# Side chains at the interface of a minibinder and a DUF4325 protein

The target was a bacterial DUF4325 domain-containing protein.

Target sequence: MNTIIISQFSNEAASKTKGLILREHIEKFLSANEECITVDFKGITRFASPFFNNSFSALALIYGFSVIRSIHLINIDEVGRMTYETSLSNAEMVSDHPEQINQINQIIENTPKKVML

Starting minibinder: SRKEKEEEVALIFRYIAFVLLDEDDEDELDEALEYGEGIKKNIAESMEDEELRELFLGAWPVAEKLIVEWIVPRK

This is the structural model for those sequences.
């Protein structure tokens, strides 16, 4: 059984760091051509885009969106599922408009993230 | 065309929201809003097409409200 239990390595699904850990777990199954991958969110009540962007969506850009969408998400509440869907939708939008997004991203990368006093 | 410009503005806002929501696990709203203001200014300044810039700037308050609702922690 190819089940990844998030609560074994995180108490949340909201950070980039934990998203990268989940990415590593999923990628092990994908590289081994394993099918029927399941991710179990039992006990997880905090969700944010950095987690999903750096796990499911990062892999979707590499392995394809249909492959990543075939992964079963269980015990995930409505907020978690909406965050997942929004993350994948945005990544798909990026992959569909590479020239326009590259221009916008260059401007954003040149914008300071914090106020200088 | 005008429709094409509206679609471009929508794409820009979706990407800005993506970047702002993908930032680290910092919870400080002030930093996110300041970063968003810098992005708005720099993108608007890069727009040579006045109609595109007006569409972008006019839609910003609605887009910002939606982004703020997602950044603020929920119970």
């Amino acid at each position: 059984m190819n089940t990844i239990i998030i609560s074994q390595f995180s108490n949340e699904a909201a950070s980039k760091t934990k998203g990268l850990i989940l990415r590593e777990h999923i990628e092990k199954f994908l590289s081994a051509n394993e099918e029927c991958i399941t991710v179990d969110f039992k006990g997880i009540t905090r969700f944010a885009s950095p987690f999903f962007n750096n796990s499911f969506s990062a892999l979707a850009l590499i392995y394809g969106f249909s492959v990543i969408r075939s992964i079963h998400l269980i015990n995930i509440d409505e907020v978690g599922r909406m965050t997942y869907e929004t993350s994948l939708s945005n990544a798909e939008m990026v992959s569909d408009h590479p020239e326009q997004i590259n221009q916008i991203n260059q401007i954003i990368e040149n914008t300071p993230k914090k106020v200088m006093l | 065309s005008r429709k094409e410009k509206e679609e471009e503005v929508a794409l820009i806002f979706r990407y800005i929201a993506f970047v702002l929501l993908d930032e680290d696990d910092e919870d400080e709203l002030d930093e996110a809003l300041e970063y968003g203001e810098g992005i708005k200014k720099n993108i608007a300044e890069s727009m040579e097409d006045e109609e595109l810039r007006e569409l972008f700037l006019g839609a910003w308050p609605v887009a910002e409200k939606l982004i703020v609702e997602w950044i603020v922690p929920r119970k």

All structures and binding effects described here were computed, and would need experiments to confirm them.

## The binder's tail and first helix

The first mutant, K75S, replaced the binder's last residue, which had no stable contact with the target. In terms of predicted binding, it was a step backward from the baseline, the best design so far. The mutant could not be placed reliably on the target, and the contacts did not explain why.

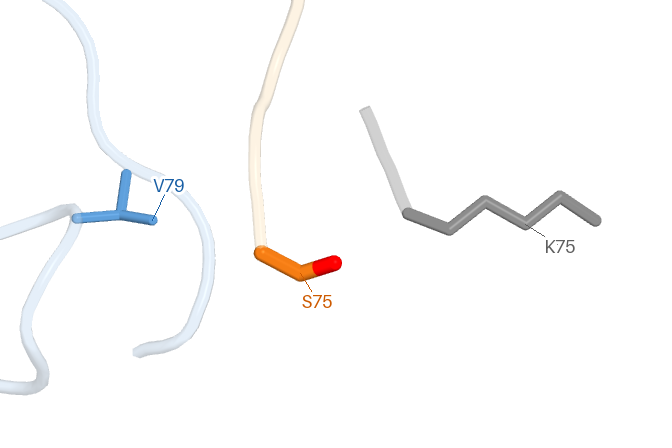
K75S overlaid on the earlier pose near target V79, with the old side chain gray, the new one orange and the target blue. Only one of the repeated predictions is pictured each time, with dashes for its possible hydrogen bonds; only those that persist from model to model count as bonds in the text.

The next mutant paired L11F with K40R. Binder L11, in helix 1, nestled against target M93, H97, Q100 and I101, while K40, in helix 2, had no lasting partner. What the pair produced was weaker predicted binding, with no dependable placement. Phenylalanine may have crowded the leucine's site, but neither replacement was tested alone.

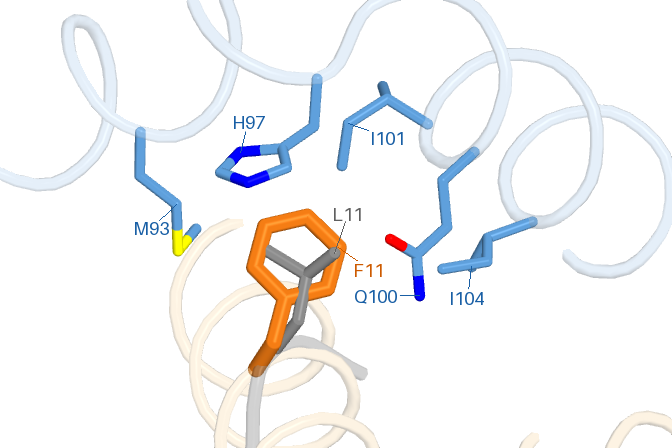
L11F among target M93, H97, Q100, I101 and I104.

D22L removed a helix 1 aspartate that hydrogen-bonded to target N53 and N54. Against the target, this mutant was predicted to perform worse than the baseline. Its pose was uncertain, plausibly because leucine's hydrocarbon side chain could not satisfy those polar amides.

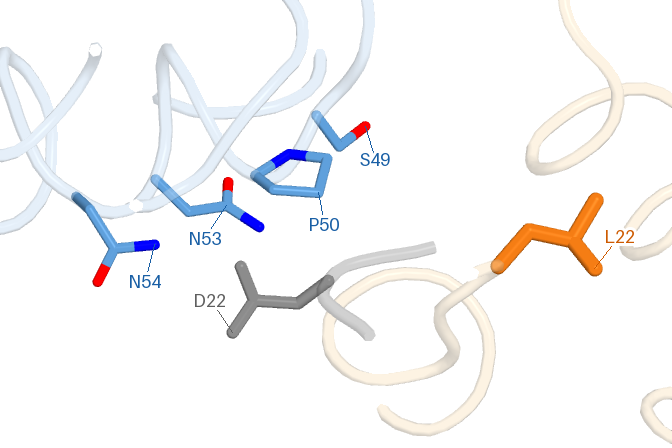
D22L overlaid on the earlier pose beside target S49, P50, N53 and N54.

R14S shortened a helix 1 arginine that hydrogen-bonded to target S89 and N90 and lay against M93. This replacement strongly disfavored binding in the model, leaving no convincing complex. Serine was probably too short to supply either the polar bonds or the packing.

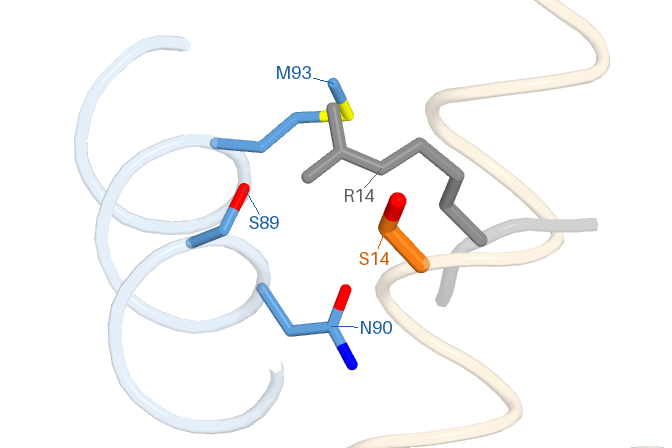
R14S beside target S89, N90 and M93.

## The first two helices and their connecting loop

Y35V changed a helix 2 tyrosine that rested on target T111, P112 and K113. For computed binding, it was a large step backward. No reliable pose emerged, suggesting that a small, branched valine could not cover the surface spanned by the ring.

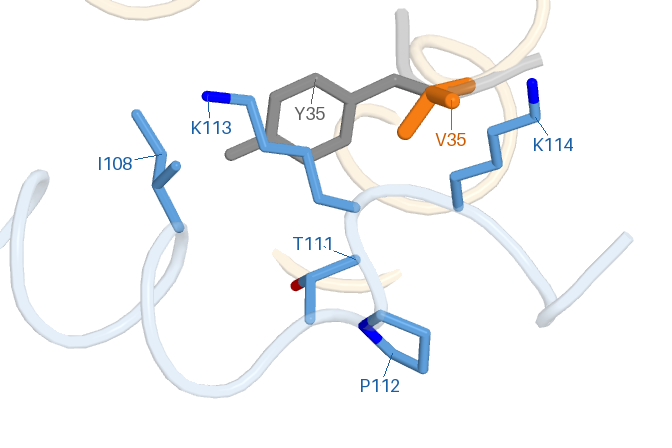
Y35V with target I108, T111, P112, K113 and K114.

D25S altered a loop aspartate that only grazed target S15. The result was essentially unaltered predicted binding, and the replacement was not kept. Serine made no persistent contact, so that light touch had probably contributed little.

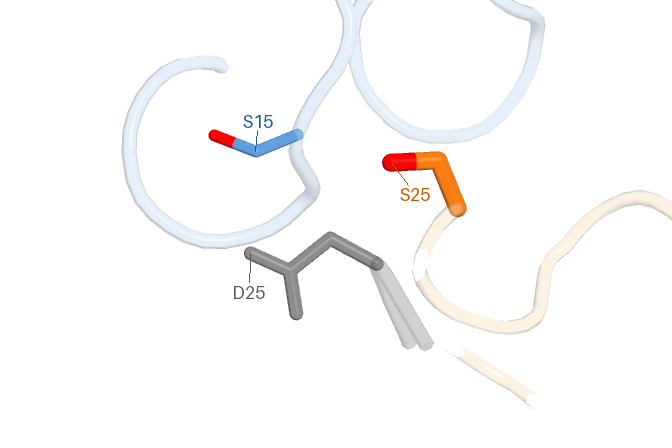
D25S near target S15.

S46H enlarged a helix 2 serine that just reached target I107. The mutant performed on par with the baseline in the prediction and was set aside. Histidine packed against I107, but binder R14 lost its hydrogen bond to target N90, perhaps offsetting the gain.

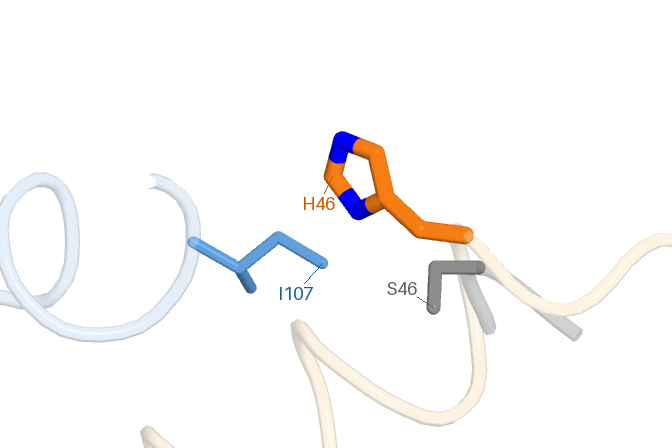
S46H beside target I107.

F18Y added a hydroxyl to a helix 1 ring that lay against target N53 and N90. It had a neutral influence on modelled binding and was not retained. Tyrosine kept those neighbors and reached target V94, while binder D24 gained a hydrogen bond to the backbone of target T17. Extra contacts alone evidently did not guarantee a benefit.

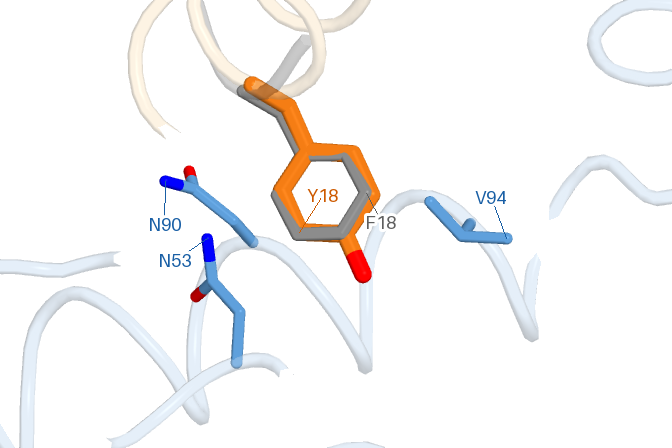
F18Y with target N53, N90 and V94.

N42F replaced a helix 2 asparagine that hydrogen-bonded to target T111. In terms of expected binding, it fell far behind the baseline, still the starting design. The complex became uncertain, likely because a bulky ring with no hydrogen-bonding group suited this polar contact poorly.

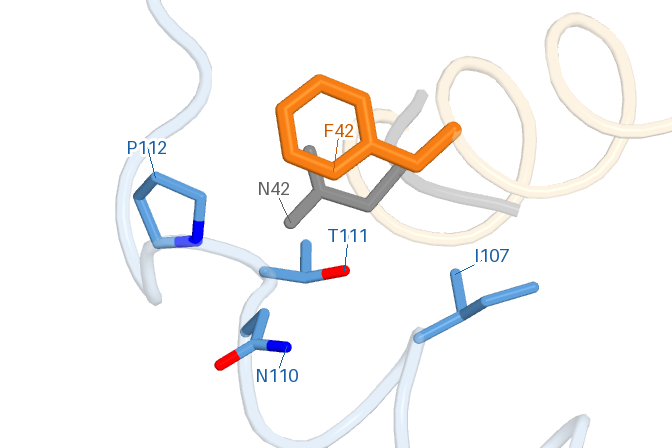
N42F near target I107, N110, T111 and P112.

D24Y changed a loop aspartate that had no consistent target contact. What it produced was much tighter predicted binding, and it became the baseline. The tyrosine itself only brushed target P50 and K113, but the binder's E23 backbone and D25 gained hydrogen bonds with target K16. Binder D22 now bonded to target N54 through its backbone instead of its side chain. The benefit may therefore have come from a better-seated loop.

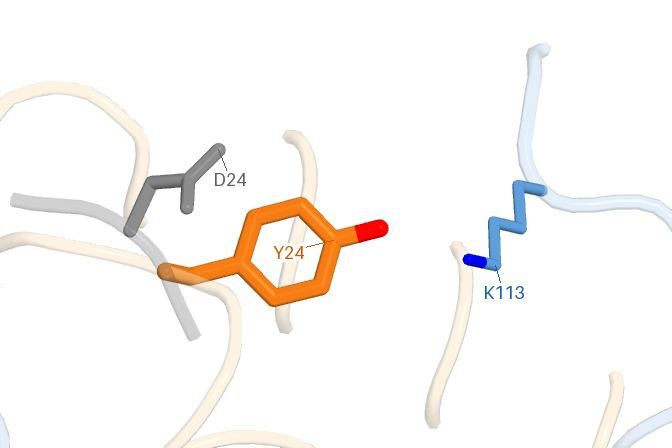
D24Y beside target K113.

## The C-terminal segment and helix 1

V72H, made with D24Y in place, replaced a tail valine that lightly touched target F47 and A48. This mutant was predicted to perform far worse than the baseline. Histidine found no steady partner, and although some bonds formed elsewhere, the backbones of binder D22 and E23 lost theirs to target N54 and K16. The larger, more polar residue may have shifted how the binder sat.

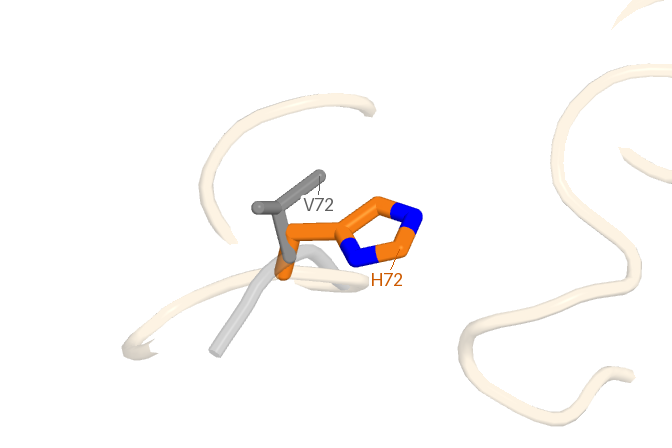
V72H with the old binder overlaid on the new pose and no target residue close enough to draw.

P73Q replaced a tail proline tucked against target A14, R46 and A48. The replacement disfavored computed binding. Glutamine held none of those contacts, binder L21 left target S49, and binder F18 traded target A91 and V94 for N53. A long polar side chain seemed a poor match for this spot.

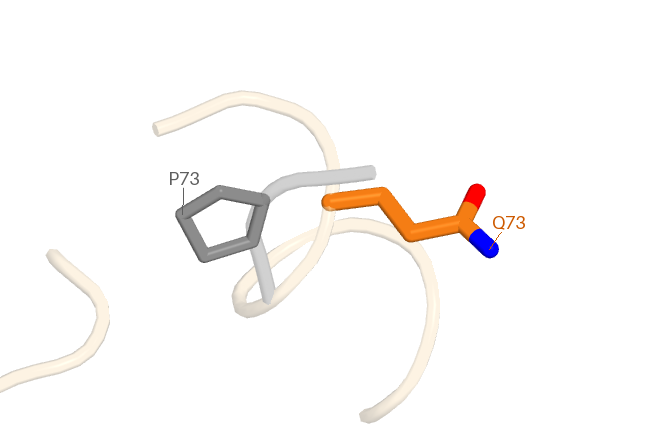
P73Q with the old binder overlaid on the new pose and no target residue within drawing range.

K75S was then tried on the D24Y baseline, where the lysine lay near the likewise positive target R46. In terms of predicted binding, it was an improvement, and it was carried forward. Serine skimmed target T45, R46 and V79, so relief of charge repulsion was the likely benefit. That charge pairing had not appeared in the starting design, which may be why the same replacement had not helped there.

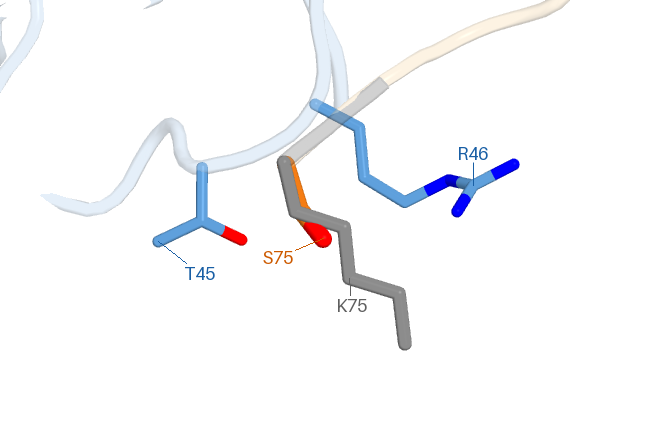
K75S beside target T45 and R46.

The next mutant combined D22S and W70Q. Binder D22 bonded through its backbone to target N54; binder W70, in helix 3, shared a backbone hydrogen bond with target S49 and leaned on target T86. Together the replacements produced tighter modelled binding, and both joined the baseline.

Both backbone bonds survived, with S22 adding a hydrogen bond to target N53 and Q70 giving up the T86 packing. Binder F18 reached target S57, while binder L21 and E34 gained bonds to target N53 and V115, respectively. A small hydroxyl may have suited the target's asparagines where leucine had not, but neither replacement could be credited separately.

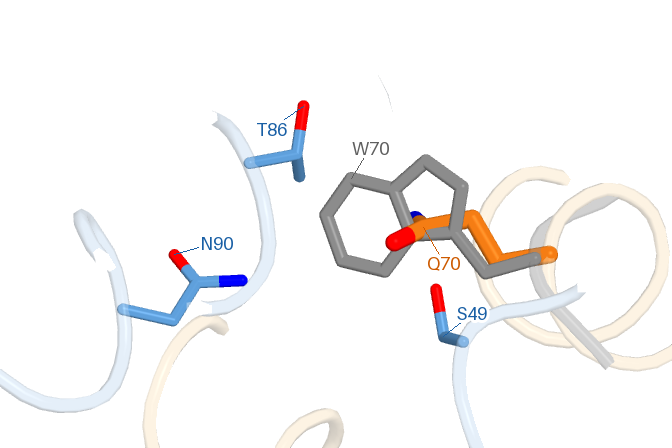
W70Q with target S49, T86 and N90.

P73A revisited the tail proline, now resting on target A14 and R46. Against the target, the mutant was expected to perform on par with the baseline, so proline stayed. Alanine still packed against R46 and added a backbone hydrogen bond to it, while binder E34 exchanged its bond to target V115 for a salt bridge with K114. Set beside P73Q, this suggested that compactness mattered more than proline's rigid ring.

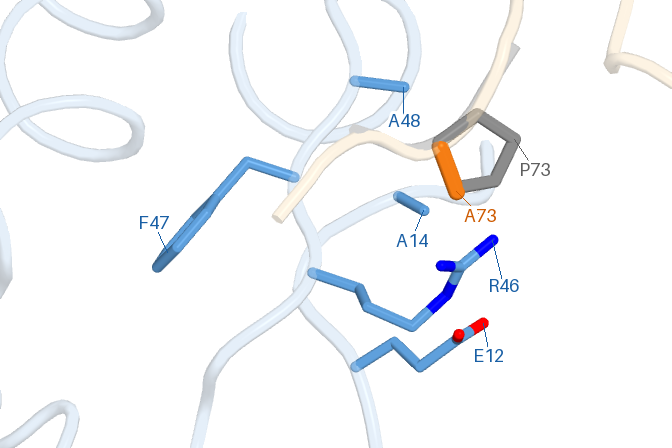
P73A among target E12, A14, R46, F47 and A48.

F18L removed the helix 1 ring, which by then contacted target N53, S57, L61 and A91. Its influence on predicted binding was neutral, and it was not adopted. Leucine packed against target N53 and V94, and binder Q70 gained a bond to target S49, while binder R14 and S22 lost theirs to target S89 and N53. A sizeable hydrophobic side chain apparently sufficed here, aromatic or not.

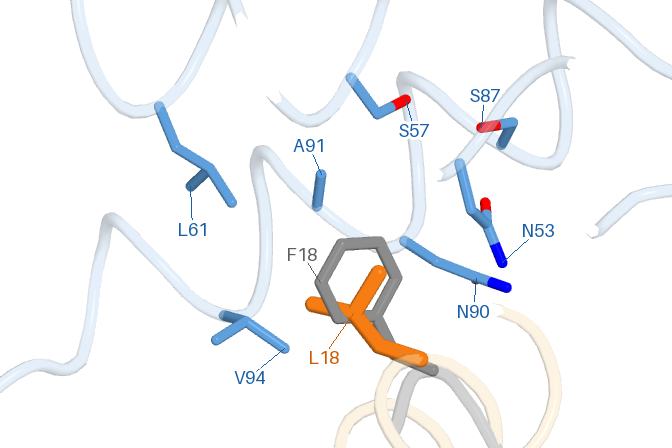
F18L among target N53, S57, L61, S87, N90, A91 and V94.

R74M changed a tail arginine whose backbone hydrogen-bonded to that of target F47. For computed binding, it was neither a gain nor a loss, and the baseline stood. Methionine kept the same bond, presumably because a main-chain contact depended little on the side chain.

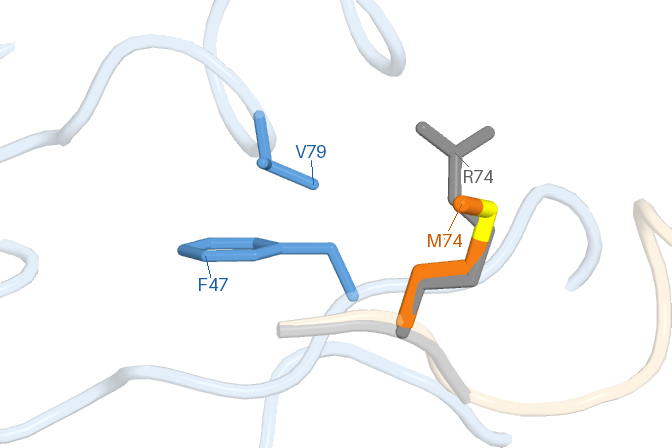
R74M near target F47 and V79.

## The whole interface

The best design carried D22S, D24Y, W70Q and K75S. Its interface was modelled with confidence, and it was predicted to bind far better than the start.

Final sequence: SRKEKEEEVALIFRYIAFVLLSEYDEDELDEALEYGEGIKKNIAESMEDEELRELFLGAWPVAEKLIVEQIVPRS

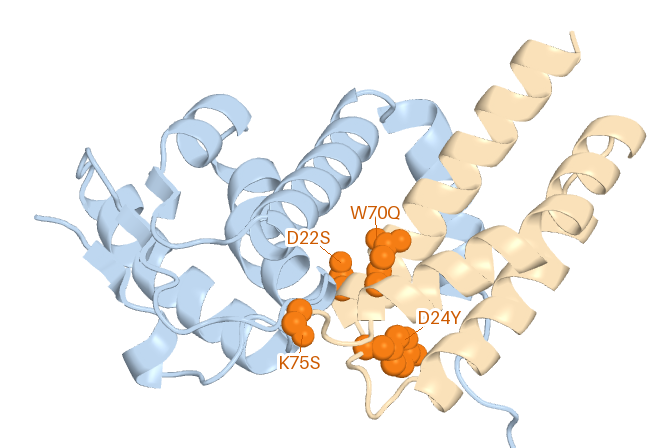
The final complex, with the target pale blue, the binder pale orange and side chains that differ from the start as orange spheres.

The predictions favored a hydrophobic face across the binder's first two helices. Binder L11, I12, Y15, V19, I39 and I43 covered target M93, V94, I101, I104, I107 and I108, although most of these binder positions were never varied. Around that face, the clearest preferences were for a long hydrogen-bond donor at binder position 14, a broad ring at 35 and a modest polar side chain at 42. Position 18 accepted phenylalanine, tyrosine or leucine.

Elsewhere on the binder, the models favored tyrosine at 24, and serine at 22 together with glutamine at 70. In the tail they preferred valine to histidine at 72, a compact residue at 73 and, once Y24 was present, an uncharged serine at 75. They argued against shrinking binder R14 or Y35, putting hydrophobic groups at 22 or 42, putting larger polar ones at 72 or 73, and leaving the binder's terminal lysine beside target R46.